Reading a computed antibody optimisation, one variant at a time

The target is a DUF3997 domain-containing protein from the PVC group of bacteria, and the sequence may be a single domain of it.

Target: MFRYQTLLMMLSCLLIAGCGFVHDEVITGAYRLIAVDMDEQMGICYDLSDGSAAGRINETVFAYGFNNRYVVAKQHPNDDRSITYYYYLDMTKDSKYADPSDSVTGPLNEGNFALASRKLSLPTFSRILKHLQ

Starting antibody, heavy and light variable domains, each numbered from its own first residue: VH: EVQLQESGPSLVKPSQTLSLTCSVTGDSVTRSIWSWIRKFPGNKLEYMGYISFGGSTYYHPSLKSRISITRDTSKNQYYLQLNSVTTEDTATYYCARKSLSYWGQGTSVTVSS VL: DIVLTQSPATLSVTPGDSVSLSCRASQSVLSHLHWYQQKSHESPRLLIKYATELVSGIPSRFSGSGSGTDFTLSINSVETEDFGMYFCQQDFSAIPTFGGGTKLEIK

Structure prediction before any mutation:
Amino acid sequence: MFRYQTLLMMLSCLLIAGCGFVHDEVITGAYRLIAVDMDEQMGICYDLSDGSAAGRINETVFAYGFNNRYVVAKQHPNDDRSITYYYYLDMTKDSKYADPSDSVTGPLNEGNFALASRKLSLPTFSRILKHLQ
Amino acid sequence: EVQLQESGPSLVKPSQTLSLTCSVTGDSVTRSIWSWIRKFPGNKLEYMGYISFGGSTYYHPSLKSRISITRDTSKNQYYLQLNSVTTEDTATYYCARKSLSYWGQGTSVTVSS
Amino acid sequence: DIVLTQSPATLSVTPGDSVSLSCRASQSVLSHLHWYQQKSHESPRLLIKYATELVSGIPSRFSGSGSGTDFTLSINSVETEDFGMYFCQQDFSAIPTFGGGTKLEIK
């Protein structure tokens, strides 16, 4: 049986052997904050429960939050600290076999994220990784 | 706007291989999940399989021994190959993006000796 | 495989009637259930996604309800352009599946 693997790059994240990640943090449910070799690779992934994970929001995520429906993230694309993108993920449209384009919205600028946040009652960014900000 | 277009033969002889191409514009075959679906005479739909962004393939169990879905990233195309066809493979074949349900126009394929 | 059973197989109605089409899944798909319309010689058209979300551009006389295993597509006051085939589809499992379809036809 072939194991499902998702590369999500420009820089797709392929996660087969989870031992030795420099960062691995549970966000909520199946969602994890992961950096494989260096913190600047920080992204949000979906745990496939077989020792692998599929990408959802690419590096470099430096802040996130969640409520019972949404995960939100701030990102410097490829650690370009001059650019800040915003993402939100609707967990009710996500699953082990789902296409991330169904659940993930972004990149958004700050203004468009603020509009979405008011419309959808998105959570605040309660977790900030200051060294990546 | 995402657009999909099927191309390939409309007539295939039994025991031969059916080969179809889906040409994609407005999206990349490496950034989404791309499917083949067919409609039989009698209006029954079958989800044949798909290729994910990482290149992993998933096939309907009844087709596993004879189906192959591949892609060419330089041409932004993906392909269906169905081996050892019989008259029961006569159908309209659609390519589709798995998310947001973008569909091609469909291509009619008859398997006949 | 998750089997989707649609009922009735055929529904004969007069324009102006209101109808409900049923789709039952053999196991829970949560809200990962979508409804399509297909008219003769056309590709399927997505009407409802995620059980209840009306797709942009689809008339408001269409609505969807349900979650888990039991789902309903409703058409309030059928119009002549609504006749054709209706399919439910789930994409919660590794291989998506379609229901057998309901034919909506003029009485």

The structures and the outcomes described here were all computed; every change in binding is a prediction, and none was measured.

1. The first variant combined two substitutions, I to S at heavy position 33 and S to G at light position 93. The predicted effect was strongly negative, and the starting design remained the incumbent. Heavy I33, in CDR-H1, had rested against the target's D99, and its backbone had made an H-bond to the same residue. Light S93, in CDR-L3, had only grazed the target's Y97. The variant's modelled placement was too uncertain to show what the new residues did. Loss of the larger, greasier I33 side chain may have weakened the hold on D99, but the two substitutions were made together and neither can be blamed alone.

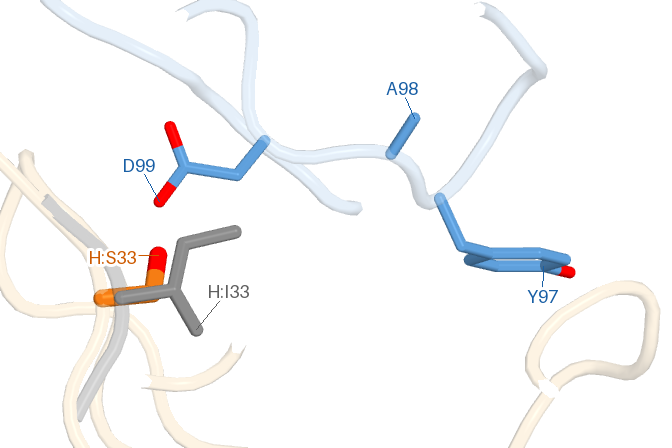
Heavy I33S laid onto the earlier design's pose, with the old side chain in gray, the new one in orange and target residues Y97, A98 and D99 in blue. Throughout, dashed lines are the polar contacts of just the one model drawn; some don't hold up in repeat predictions, and the text doesn't count them.

2. Next came V to I at heavy position 29, in CDR-H1, together with F to L at light position 92, in CDR-L3. The predicted effect was positive, and this variant became the incumbent. Heavy position 29 had no lasting contact with the target before or after. Light F92 had sat against the target's S95, whereas L92 made only slight contact with S95 and Y97. The direct contacts therefore shrank while the modelled interaction got stronger, so they do not explain the gain. Nor can the gain be divided between the two substitutions.

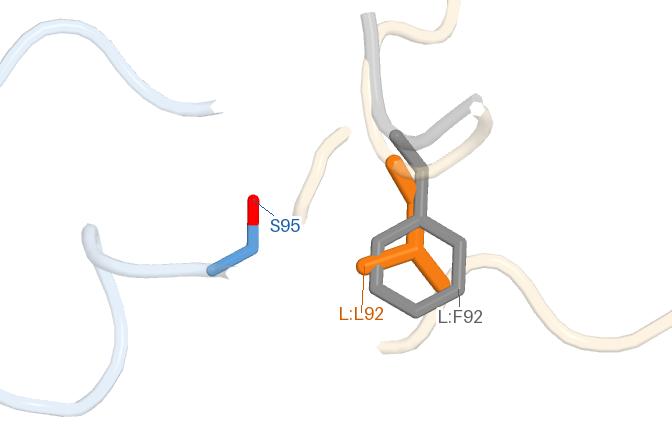
Light F92L beside target residue S95.

3. Two tyrosines were replaced in this variant: Y to F at heavy position 50, in CDR-H2, and Y to R at light position 50, in CDR-L2. The modelled interaction got much weaker, and the incumbent stayed in place. Heavy Y50 had made only slight contact with the target's Y97. Light Y50 had done more, lying against K93 and forming an H-bond to D102. No reliable placement was predicted for the variant, so its new contacts cannot be read. One likely problem is that R50 put a positive charge where the tyrosine had lain against K93, which is also positive. The part played by the heavy-chain substitution remains unknown.

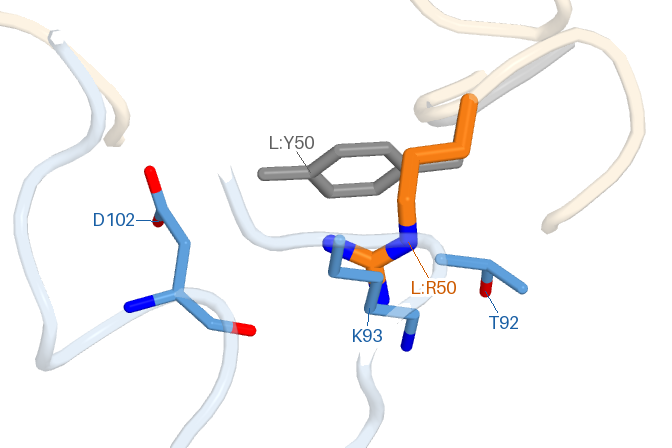
Light Y50R laid onto the earlier design's pose, with target residues T92, K93 and D102.

4. Three heavy-chain substitutions were made at once: S to N at position 32 and I to N at position 33, both in CDR-H1, and F to Y at position 53 in CDR-H2. The predicted effect was negative, and the incumbent was kept. Some contacts actually increased. N32 gained an H-bond to the target's S101, where S32 had only brushed D99. N33 kept the backbone H-bond to D99 and the packing there, and added a side-chain H-bond to D99. At position 53, however, F had lain firmly against D99 and P100, while Y made only slight contact with A54 and P100. Heavy Y58 also lost its contact with Y97. The weaker grip on P100 may have outweighed the added polar contacts, though the three substitutions were not separated.

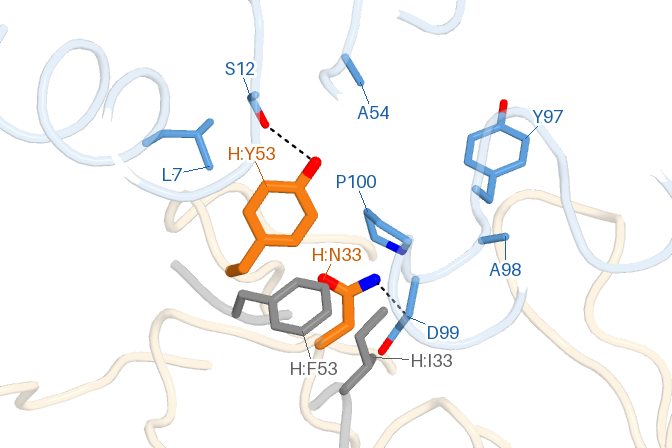
Heavy I33N and F53Y, with target residues L7, S12, A54, Y97, A98, D99 and P100.

5. A single substitution followed, A to E at light position 94, in CDR-L3. It left the predicted binding essentially unchanged, and the incumbent was retained. A94 had rested against the target's Y97, and E94 did the same. Heavy Y58 no longer touched Y97, yet this brought no visible penalty. The site apparently tolerated either a small neutral side chain or a longer acidic one here.

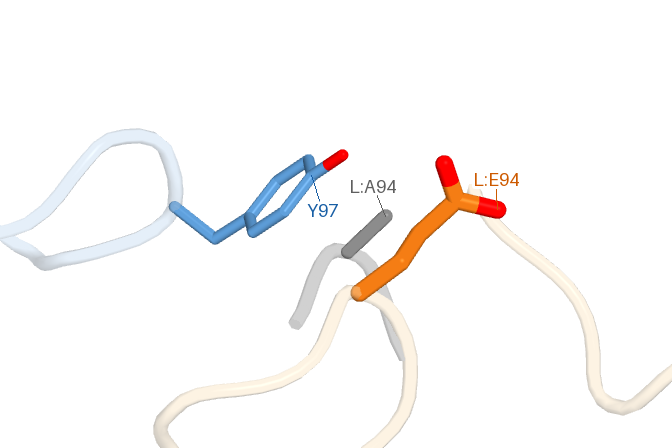
Light A94E beside target residue Y97.

6. Here I to S at heavy position 33 was tried on its own. The predicted effect was strongly negative, and the incumbent stood. The antibody moved to a different pose, in which S33 contacted the target's D79 and formed an H-bond to it, instead of meeting D99. Several other contacts disappeared: heavy Y58 against Y97, the H-bond from light H32 to the backbone of T92, and the H-bond from light Y50 to D102. In this background the small polar serine was probably not enough to hold the original arrangement at D99. Because the substitution stood alone, the loss can be assigned to it, at least in this background.

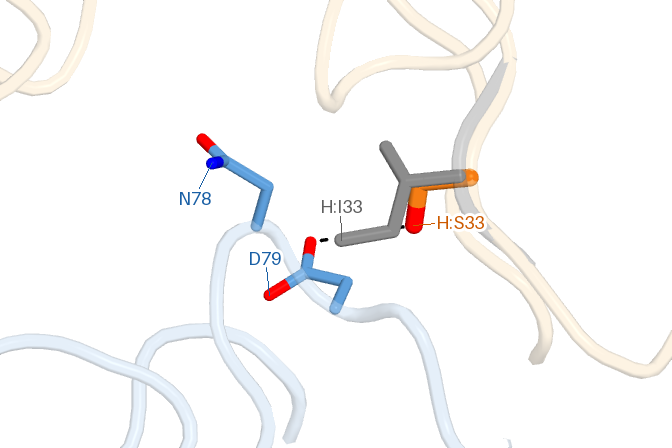
Heavy I33S with the old binder laid onto the new pose, showing target residues N78 and D79.

7. This variant carried R to N at heavy position 31, in CDR-H1, F to L at heavy position 53, in CDR-H2, and A to E at light position 94, in CDR-L3. The modelled interaction got stronger, and the variant became the incumbent. Heavy position 31 had no lasting target contact with either residue. L53 kept its place against P100 but gave up the contact F53 had made with D99. E94 stayed against Y97 and gained an H-bond to it, while heavy Y58 lost its contact with Y97. Since A94E alone had changed nothing in the previous background, the gain more likely involved one or both heavy-chain substitutions, or the combination. The smaller L53 may have suited the space beside P100 better, but the contacts alone do not prove it.

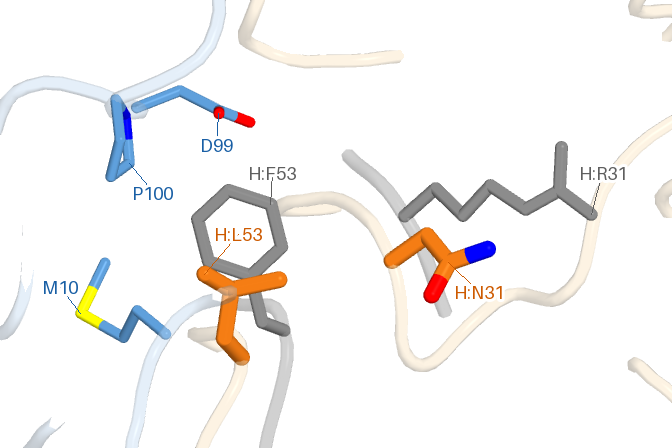
Heavy R31N and F53L, with target residues M10, D99 and P100.

8. At heavy position 98, in CDR-H3, K was replaced by E. The modelled interaction got far weaker, and the incumbent was unchanged. The side chain of K98 had made an H-bond to the backbone of the target's Y97. With E98, no trustworthy placement was predicted. The substitution reversed the charge in a region where the target presents D99 and D102, so repulsion between acidic groups is a reasonable explanation.

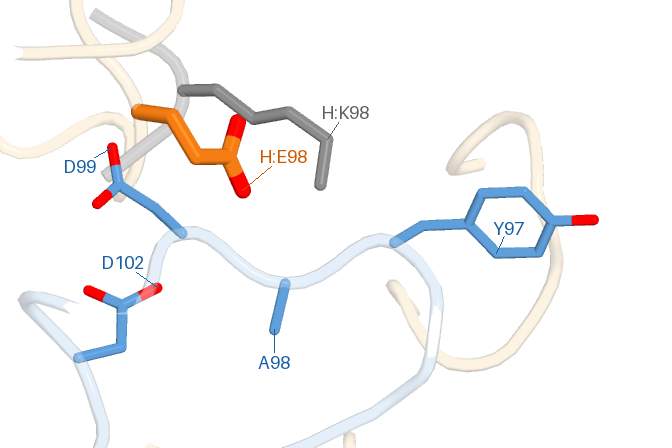
Heavy K98E laid onto the earlier design's pose, with target residues Y97, A98, D99 and D102.

9. Two heavy-chain substitutions each introduced an aromatic ring: L to F at position 53, in CDR-H2, and S to Y at position 99, in CDR-H3. The predicted effect was strongly negative, and the incumbent held. L53 had rested against P100. S99 had lain against D99 and formed H-bonds to S101 and D102. The variant's placement was too uncertain for its new contacts to be described. The much larger Y99 may have crowded a spot that suited a small serine. F53 had been present in earlier incumbents, but in a different background, so its share of the loss is open.

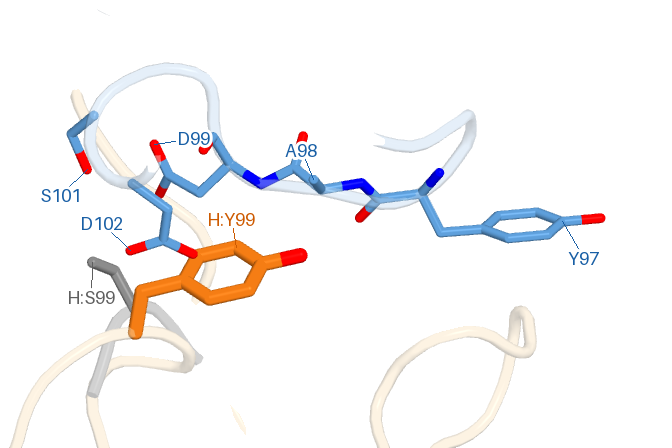
Heavy S99Y laid onto the earlier design's pose, with target residues Y97, A98, D99, S101 and D102.

10. Position 53 of the heavy chain changed again, from L to N, this time alongside L to I at light position 92. The predicted effect was negative, and the incumbent was not replaced. N53 made only slight contact with P100, where L53 had rested firmly. Light I92 kept the same slight contacts with S95 and Y97 that L92 had made, and light Y50 gained contact with D102. The polar N53 was probably a poorer partner for P100 than the greasy leucine, although the light-chain substitution could also have contributed.

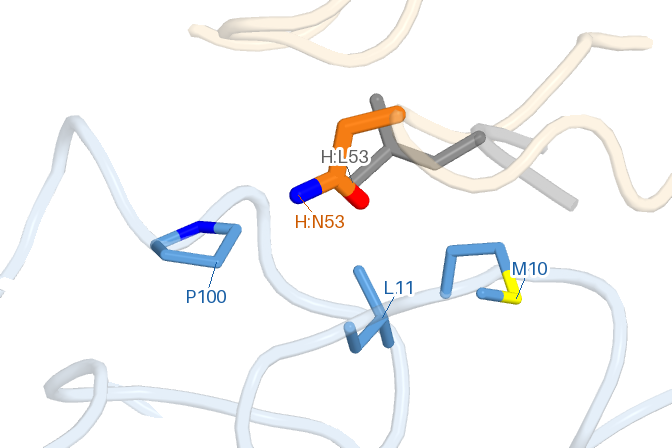
Heavy L53N, with target residues M10, L11 and P100.

11. This variant paired L to R at heavy position 53 with E to L at light position 53, in CDR-L2. The modelled interaction got much weaker, and the incumbent remained. Heavy L53 had lain against P100, and light E53 had formed a salt bridge with the target's K93. No dependable pose was predicted for the new side chains. Replacing E53 with an uncharged leucine removed any chance of that salt bridge, which probably hurt. How much the large, charged R53 added to the damage cannot be told.

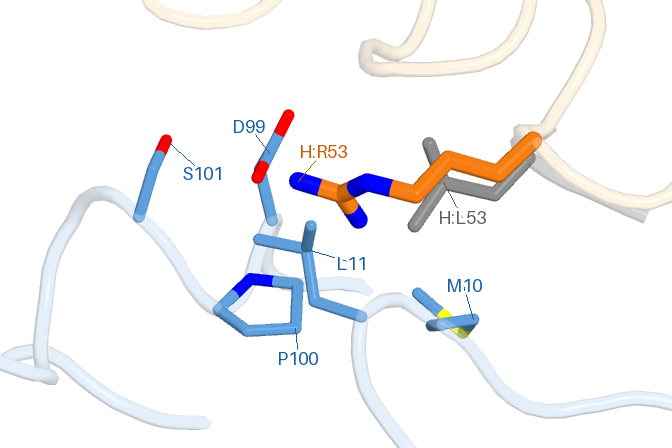
Heavy L53R laid onto the earlier design's pose, with target residues M10, L11, D99, P100 and S101.

12. Light position 94 was returned from E to A, as a single substitution. The predicted binding was about the same, and the incumbent was kept. A94 still rested against Y97 but lacked the H-bond that E94 had made. Light Y50 also lost its H-bond to D102. That these losses cost nothing visible suggests that neither H-bond was decisive in the model.

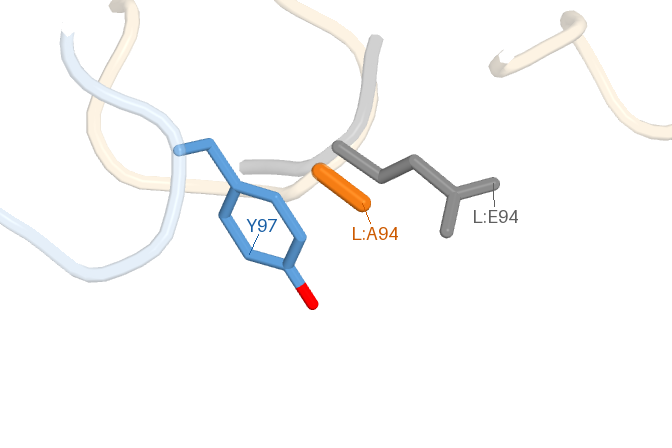
Light E94A beside target residue Y97.

13. K was exchanged for R at heavy position 98, which kept the positive charge. Even so, the predicted effect was strongly negative, and the incumbent stayed. R98 retained the side-chain H-bond to the backbone of Y97 and also lay against Y97, while light Y50 gained contact with D102. On paper this interface lost nothing, so the contacts do not explain the drop. Positive charge alone was evidently not sufficient here; the bulkier arginine head group may have fitted less well.

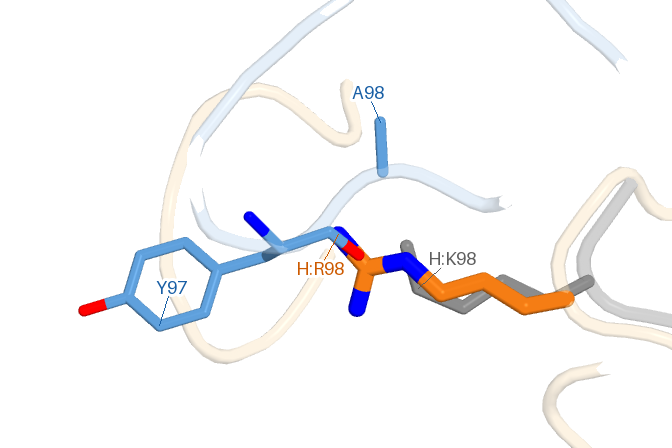
Heavy K98R, with target residues Y97 and A98.

14. Heavy position 33 was changed from I to K. The modelled interaction got weaker, and the incumbent was left in place. K33 formed a salt bridge with D99, stayed in contact with it, and made a side-chain H-bond to the backbone of Y97. The backbone H-bond from position 33 to D99 was lost. Light D91 was also no longer close to the target's D102, a pairing of like charges whose loss might have been expected to help. Losing the backbone H-bond may have cost more than the new salt bridge returned.

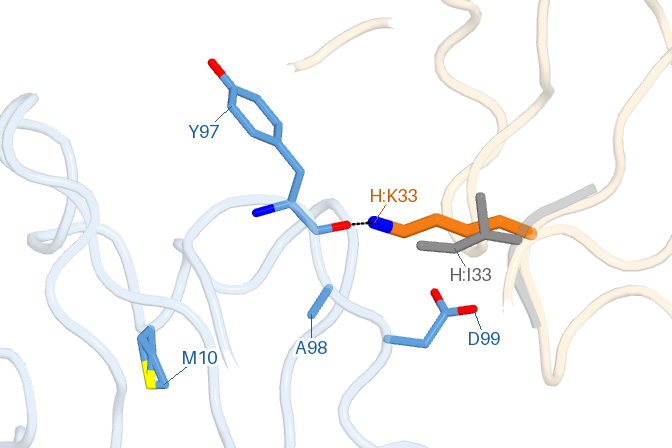
Heavy I33K, with target residues M10, Y97, A98 and D99.

15. I to S at heavy position 33 was tested alone once more, now in the background containing heavy N31 and L53 and light E94. The predicted effect was positive, and the variant became the incumbent. S33 kept the backbone H-bond to D99 and added a side-chain H-bond to it, replacing the packing of I33. Heavy S99 no longer lay against D99, light Y50 lost its H-bond to D102, and light D91 was no longer near D102. The same substitution had been strongly unfavorable in the earlier background, where the pose moved. Here the contact with D99 held, and a small polar residue beside an acidic one is a plausible match. Which of the three background changes made the difference was not tested.

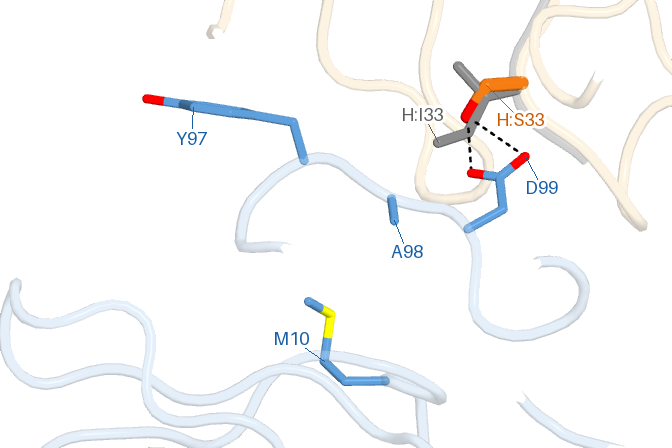
Heavy I33S, with target residues M10, Y97, A98 and D99.

This last incumbent was the overall best, with a predicted improvement over the starting design that was large. It carried heavy V29I, R31N, I33S and F53L, and light F92L and A94E.

Final design, heavy and light variable domains: VH: EVQLQESGPSLVKPSQTLSLTCSVTGDSITNSSWSWIRKFPGNKLEYMGYISLGGSTYYHPSLKSRISITRDTSKNQYYLQLNSVTTEDTATYYCARKSLSYWGQGTSVTVSS VL: DIVLTQSPATLSVTPGDSVSLSCRASQSVLSHLHWYQQKSHESPRLLIKYATELVSGIPSRFSGSGSGTDFTLSINSVETEDFGMYFCQQDLSEIPTFGGGTKLEIK

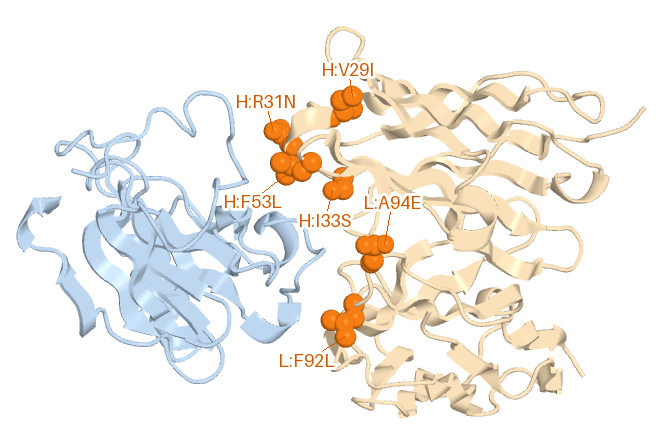
The whole final complex, with the target in pale blue, the binder in pale orange and the side chains that differ from the start as orange spheres.

What this target wants from a binder

The predictions favor an antibody that grips the short stretch from T92 to D102, where a loop rich in aspartate lies between two helical segments. On the heavy chain, position 98 was the most demanding: K was favored, and both E and R, each tested alone, were strongly unfavorable. Position 33 favored a small polar S that meets D99 through backbone and side chain, but only in the later background; K was worse there, and N was worse as part of a triple change. Position 53 favored a compact greasy residue against P100. L served best, while N, Y, R and a return to F all appeared in weaker variants, always with other substitutions. Position 99 probably needs to stay small, since Y failed alongside L53F.

On the light chain, the predictions favor keeping E53 opposite K93 and Y50 beside it, although both were tested only in pairs. H32, which touched K93 and D94 in the final model, was never varied. Position 94 accepted A or E equally in two separate tests. L92 arrived with a gain, but its own share is unknown.

The changes to avoid are acidic residues at heavy position 98, bulk at heavy position 99 and polar or charged residues at heavy position 53. A wider caution is that added H-bonds or salt bridges did not reliably bring a stronger predicted interaction, and one substitution could reverse its effect when its surroundings changed.